Client: My target is the DUF2624 domain-containing protein from Caldibacillus debilis, possibly just one domain of it, and my binder is an antibody Fv.

Target: MGFLENLIQMKLKTATGKDVMKISRAFELGINEAAAEKIAAYLRKNPVNILNHSDRLKLVKEISRIAGEQPAKKIYRILSELTR

Starting design: VH: DVQLQESGPSLVKPSQTLSLTCSVTGDTSPTDVWSWIRKFPGNRLEYMGYVINPDNFGYNPSLKSRISITRDTSKNQYYLDLNSVTTEDTATYYCANTYDIYWGQGTLVTVSA VL: DIVLTQSPATLSVTPGNSVSLSCRASQSVRKWLHWYQQKSHESPRLLIKFASYLQSGIPSRFSGSGSGTDFTLSINSVETEDFGMYFCQQTFSFPPTFGGGTKLEIK

Folding the sequences together gives this model.
Amino acid sequence: MGFLENLIQMKLKTATGKDVMKISRAFELGINEAAAEKIAAYLRKNPVNILNHSDRLKLVKEISRIAGEQPAKKIYRILSELTR
Amino acid sequence: DVQLQESGPSLVKPSQTLSLTCSVTGDTSPTDVWSWIRKFPGNRLEYMGYVINPDNFGYNPSLKSRISITRDTSKNQYYLDLNSVTTEDTATYYCANTYDIYWGQGTLVTVSA
Amino acid sequence: DIVLTQSPATLSVTPGNSVSLSCRASQSVRKWLHWYQQKSHESPRLLIKFASYLQSGIPSRFSGSGSGTDFTLSINSVETEDFGMYFCQQTFSFPPTFGGGTKLEIK
Repeated sequence: MGFLENLIQMKLKTATGKDVMKISRAFELGINEAAAEKIAAYLRKNPVNILNHSDRLKLVKEISRIAGEQPAKKIYRILSELTR
Repeated sequence: DVQLQESGPSLVKPSQTLSLTCSVTGDTSPTDVWSWIRKFPGNRLEYMGYVINPDNFGYNPSLKSRISITRDTSKNQYYLDLNSVTTEDTATYYCANTYDIYWGQGTLVTVSA
Repeated sequence: DIVLTQSPATLSVTPGNSVSLSCRASQSVRKWLHWYQQKSHESPRLLIKFASYLQSGIPSRFSGSGSGTDFTLSINSVETEDFGMYFCQQTFSFPPTFGGGTKLEIK
């Protein structure tokens, strides 16, 4: 597991809507503030190991439900590329 | 957006402690990662270490027992202390936010007798 | 530590031409490789994150590619403001490390 990858894993446990908005802007995901806060709340309550494929699928499914299919597909692609 | 500004002495004598302050303004998070990075003459960059909070920090093994990075959340500042400096510690010192990849303007510190 | 070797050390180019800068890692860093530009008397500026993702506000003439150990920064149709130093950085292994840099200069 990589250094910055570990820091990101730790940050997921304390994620805020602001953190999700920063990610959305950085990757042009188009997630609005209300959706960002819901995603952040999910991350705080549901431990996610981004190296685990099953965990990635669960996260992406929840993002699709909250923010729509297009942001979820983009996040899935990004996470798959970063963890390869 | 985040802005960072380094401050401290520009000249330090060998064997002394180099102490620098990074003042931060703008949109910050309590889980942000704050780093010190230095650039030596000849364009070599070295990551010195980071701090998140008193329980979460890390130092480059090359600096080991000489380095301390701390934070004062009430002042929105974080600090670098580098002990027992030599002329080889002459460099431009930058503070940076690792997640958002924002850098301060840098401050040149010369270590000379 | 993971060593990043950048080549060439200096690259002379006439504005309008395209160039590629190389960064090679001593072991795999997967996609955790970033590119910075630093002009004289300025702070480093992030250009490319995670090998291929363009940072907001960076012109589209910049692009990055690679994974593992071999990475390329490409500048399509170099402009006069592009001259300066370019560094790669890995964040896969602690401590993060930087390449020795490539100086892009006018031919």

How does it sit?

Consultant: Structures and outcomes here are all computed, not measured. Numbering is sequential along each chain; binder residues are marked heavy or light, and unmarked ones are the target's. The light loops surround F3 and L4 and reach across to F27, I78 and L82. The heavy loops cover L7 and form salt bridges with K11, K18 and K22. This design is our initial reference, meaning the best so far.

Client: Compared with the reference, does light K49W/F50M improve binding?

Consultant: No, predicted binding declines sharply. Light K49 and F50 both lie against F27 in the reference, with light F50 also touching L82. The variant has no reliable pose, so its new contacts are unknown.

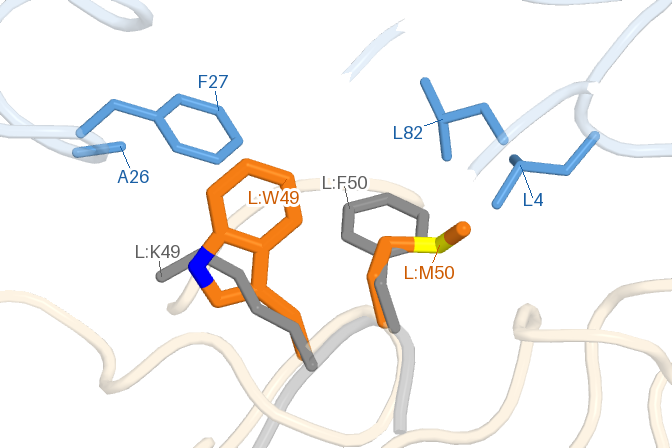
Light K49W/F50M beside target L4, A26, F27 and L82, with old side chains gray, new ones orange and target residues blue. Each close-up shows one of several predicted models, with close polar atoms joined by dashes; the text goes by what most predictions agree on, which may be fewer bonds.

Client: Briefly: heavy Y50R/light F92R/light F94L and binding?

Consultant: The prediction is a severe loss, with no dependable pose. All three original aromatics contact F3, light F92 through a backbone hydrogen bond. Two arginines probably suit this greasy patch poorly.

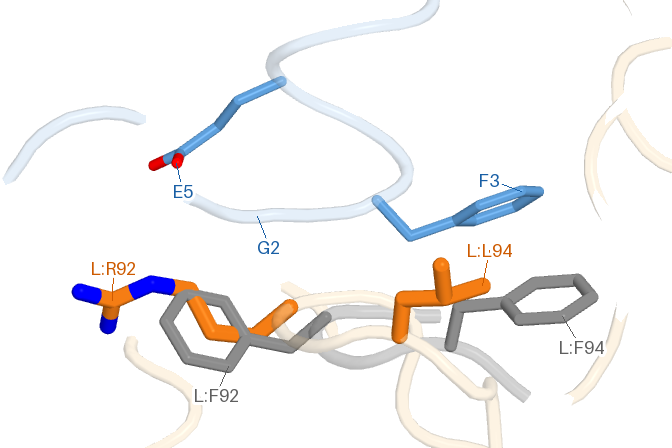
Light F92R/F94L near target G2, F3 and E5.

Client: Your verdict on heavy D27T: tighter, looser or the same?

Consultant: Looser, as modelled. Aspartate forms a salt bridge with K18, whereas neutral threonine hardly reaches it. Heavy D32 also loses its bridge to K11, and a new hydrogen bond from light R30 to the R84 backbone apparently cannot compensate.

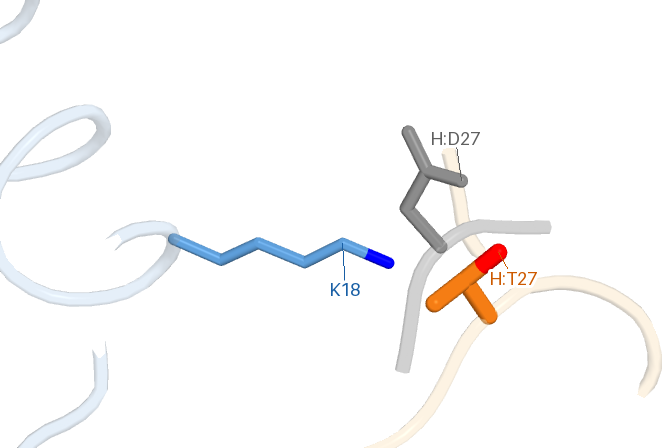
Heavy D27T beside target K18.

Client: Does light S93H improve on the reference?

Consultant: Yes, predicted binding improves, and this becomes the reference. Both serine and histidine only graze F3, so local contacts don't explain it. Farther away, heavy T31 gains a backbone hydrogen bond with K11 and heavy D100 settles against K22, although heavy D32 approaches the like-charged D19.

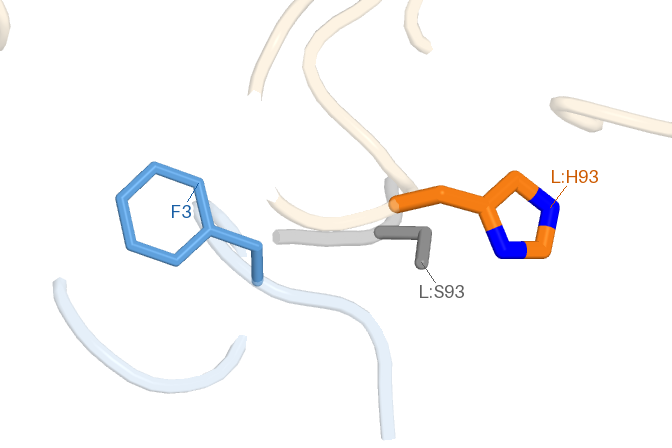
Light S93H beside target F3.

Client: What does heavy D27E/Y99Q do to binding?

Consultant: It greatly impairs predicted binding, leaving no trustworthy pose. Glutamate keeps the charge that pairs with K18, while glutamine removes a ring resting on I8 and K11. I suspect the ring, but the edits aren't separated.

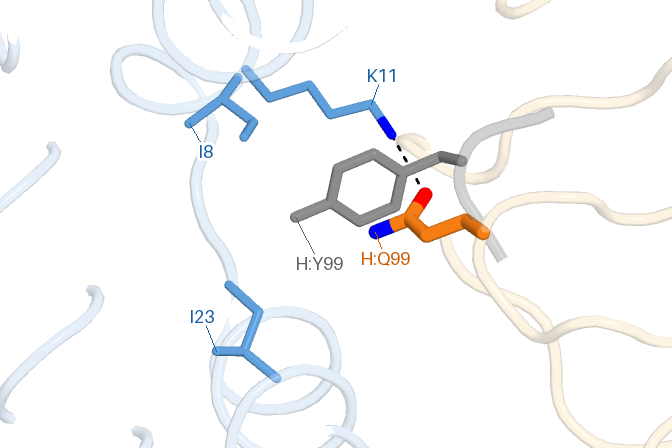
Heavy Y99Q near target I8, K11 and I23.

Client: Tighter, looser or the same for light T91W/F92Y/F94L?

Consultant: Much looser, by prediction. Light Y92 keeps its backbone bond with F3, and light L94 still touches F3. Light W91 contacts F3 and L4 but loses threonine's backbone hydrogen bond with L4. Heavy Y99 and D100 also let go of K11 and K22, so the added bulk may shift the whole fit.

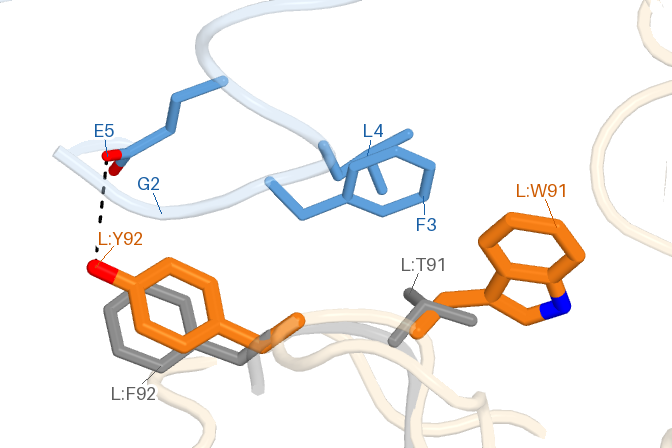
Light T91W/F92Y with target G2, F3, L4 and E5.

Client: Is light F50H/F92W an improvement?

Consultant: No, computed binding falls steeply and no pose is convincing. Histidine puts a more polar ring where phenylalanine meets F27 and L82, and tryptophan enlarges the one beside G2. Either could be responsible.

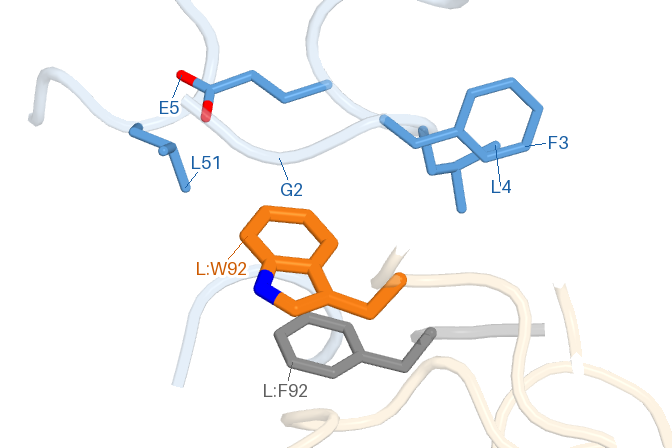
Light F92W near target G2, F3, L4, E5 and L51.

Client: In short, heavy D100V/light L54I?

Consultant: No real effect is predicted, so the reference stays. Valine gives up the salt bridge with K22, and isoleucine loses leucine's faint touch on A26. That bridge seems dispensable here.

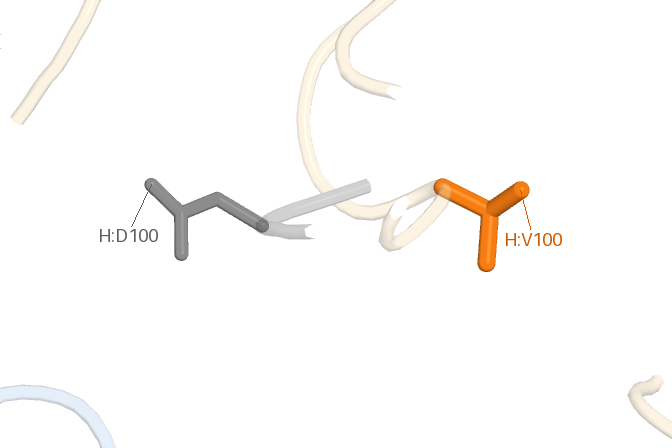
Heavy D100V, with the old binder overlaid on the new pose and no target residue near enough to draw.

Client: What is the verdict on heavy Y99R?

Consultant: Far looser in the prediction, with no reliable pose. This single edit shows that the position matters. Tyrosine lies on I8 and K11; arginine removes that ring and would probably bring a positive charge close to the lysine.

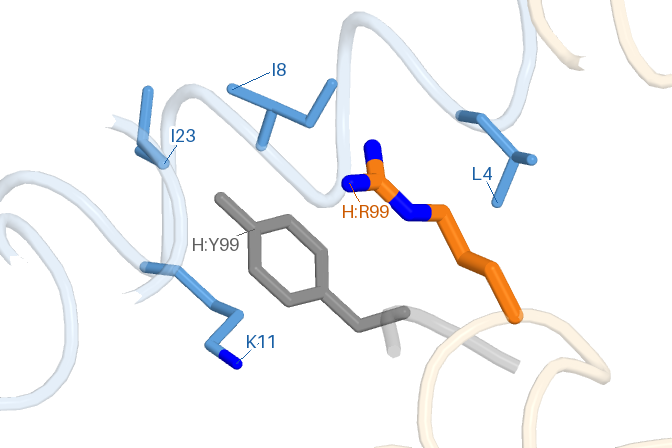
Heavy Y99R near target L4, I8, K11 and I23.

Client: Does heavy Y99E/light Y53W bind better than the reference?

Consultant: No, it is predicted to bind much worse. Despite its opposite charge, glutamate scarcely meets K11 and leaves I8, and the heavy D32 bridge to K11 disappears. Light W53 keeps F27 and I78 and adds L82, but loses tyrosine's hydrogen bond to E81.

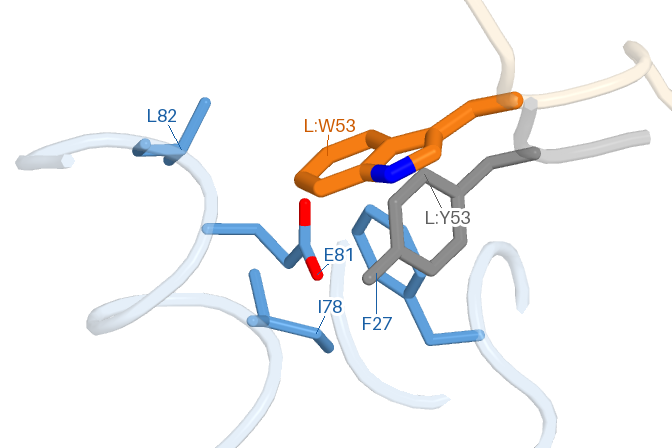
Light Y53W with target F27, I78, E81 and L82.

Client: Briefly: heavy T31D/light W32F?

Consultant: It improves predicted binding and becomes the reference. Heavy D31 trades threonine's hydrogen bonds with K11 for a salt bridge and hydrogen-bonds to T14, despite nearby D19. Heavy S29 now bonds to K11 too. Light F32 keeps L4 and E5 while giving up I8 and a bond to the L82 backbone. Stronger pairing with K11 is a plausible cause, though neither edit is tested alone.

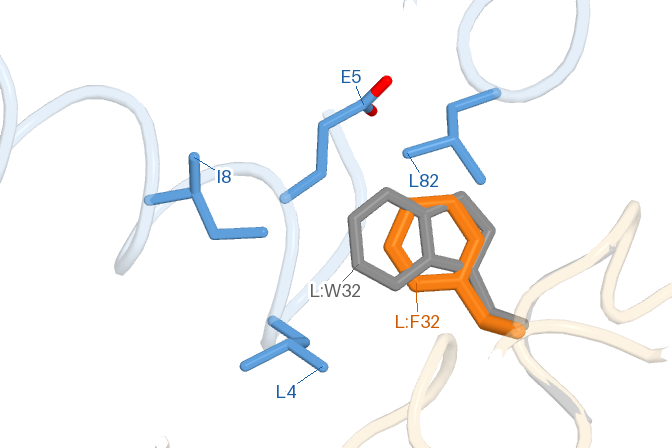
Light W32F with target L4, E5, I8 and L82.

Client: Heavy D27M/Y99W: tighter, looser or unchanged?

Consultant: Looser, as computed. Methionine touches K18 but cannot form the salt bridge. Tryptophan covers L4, L7, I8 and K11, yet loses the hydrogen bond tyrosine makes to the L7 backbone. Broader coverage apparently doesn't repay the lost polar contacts.

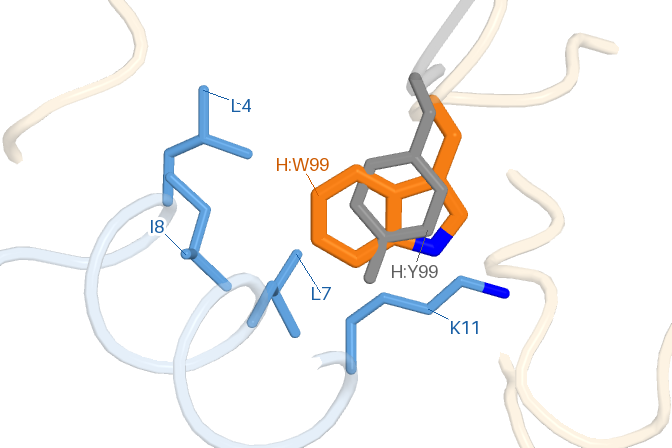
Heavy Y99W with target L4, L7, I8 and K11.

Client: Does heavy D100E/heavy I101L/light R30K improve binding?

Consultant: Yes, predicted binding improves, making this the reference. Heavy E100 keeps the bridge to K22, and light K30 keeps the one to E5 while dropping arginine's contacts with L82 and T83. Heavy 101 has no lasting contact either way. Heavy D27 gains packing on K18 and heavy Y99 on L4, suggesting a subtle reseating that I can't assign to one edit.

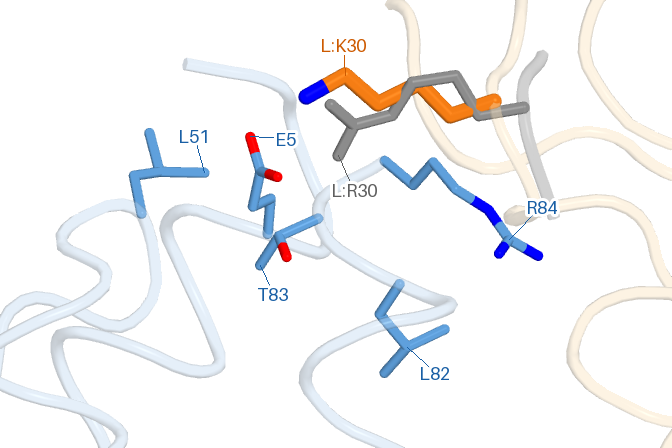
Light R30K near target E5, L51, L82, T83 and R84.

Client: And the effect of heavy S29I/heavy D31T/light H93N?

Consultant: It badly impairs modelled binding. Isoleucine replaces a hydrogen bond to K11 with simple packing, and threonine loses both the K11 bridge and the T14 bond. Light 93 still only brushes F3. Stripping K11 of polar partners is the likeliest explanation.

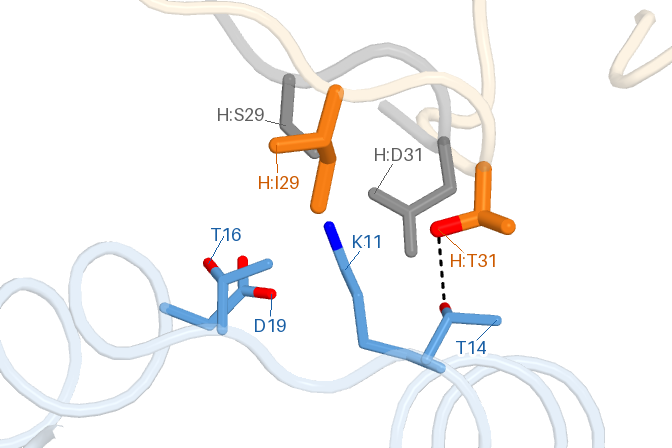
Heavy S29I/D31T near target K11, T14, T16 and D19.

Client: Give a verdict on heavy T98I/Y99Q.

Consultant: Predicted to be looser. Heavy 98 stays at the fringe of F3, L4 and L7. Glutamine only skims L4, where tyrosine spans L4, L7, I8 and K11 and bonds to the L7 backbone. The missing ring probably accounts for the loss.

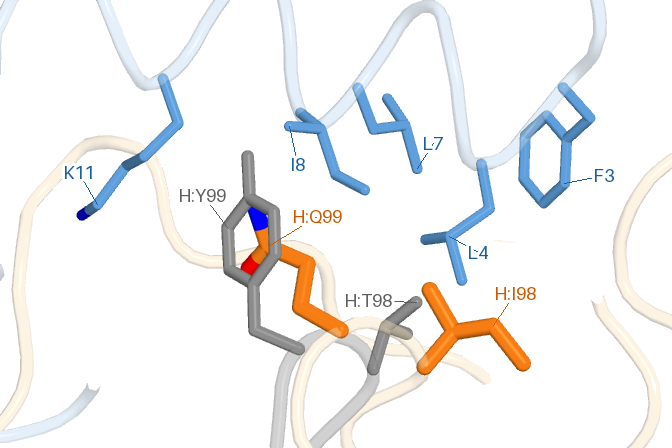
Heavy T98I/Y99Q near target F3, L4, L7, I8 and K11.

Client: Against the reference, does light K30W/F32D improve binding?

Consultant: No, predicted binding drops a long way. Tryptophan abandons the E5 salt bridge for T83 and R84. Aspartate loses the ring's packing on L4 and E5 and sets a negative charge beside E5, likely turning attraction into repulsion.

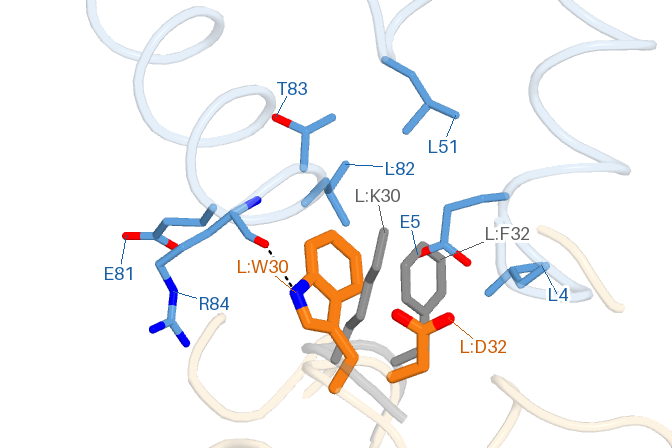
Light K30W/F32D near target L4, E5, L51, E81, L82, T83 and R84.

Client: Which design is best overall?

Consultant: The one carrying heavy T31D/D100E/I101L and light R30K/W32F/S93H. Its modelled interface is confident, and it is predicted to bind far better than the start.

Final design: VH: DVQLQESGPSLVKPSQTLSLTCSVTGDTSPDDVWSWIRKFPGNRLEYMGYVINPDNFGYNPSLKSRISITRDTSKNQYYLDLNSVTTEDTATYYCANTYELYWGQGTLVTVSA VL: DIVLTQSPATLSVTPGNSVSLSCRASQSVKKFLHWYQQKSHESPRLLIKFASYLQSGIPSRFSGSGSGTDFTLSINSVETEDFGMYFCQQTFHFPPTFGGGTKLEIK

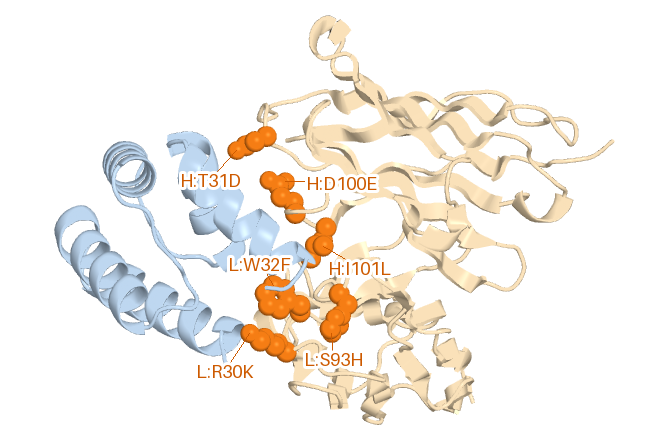
The final complex, with the target pale blue, the binder pale orange and side chains that differ from the start as orange spheres.

Client: So what does this target want from a binder?

Consultant: The predictions favor an aromatic centre with matched charges around it. Heavy Y50 and light F32, F92 and F94 cover the stretch from G2 to E5, with backbone hydrogen bonds from light T91 and F92. Light K49, F50 and Y53 cover F27 and its surroundings. Heavy 99 favors tyrosine, which combines packing with a bond to the L7 backbone; every variant replacing it fares worse.

Among polar contacts, they favor acids at heavy 27 for K18 and at heavy 31 and 32 for K11, a hydrogen-bonding side chain at heavy 29, and a positive one at light 30 for E5. The acid at heavy 100 looks more negotiable. Avoid charges on the F3 patch, an acid beside E5 and the loss of K11's partners. Be wary of enlarging central side chains too, although that evidence comes from combined edits.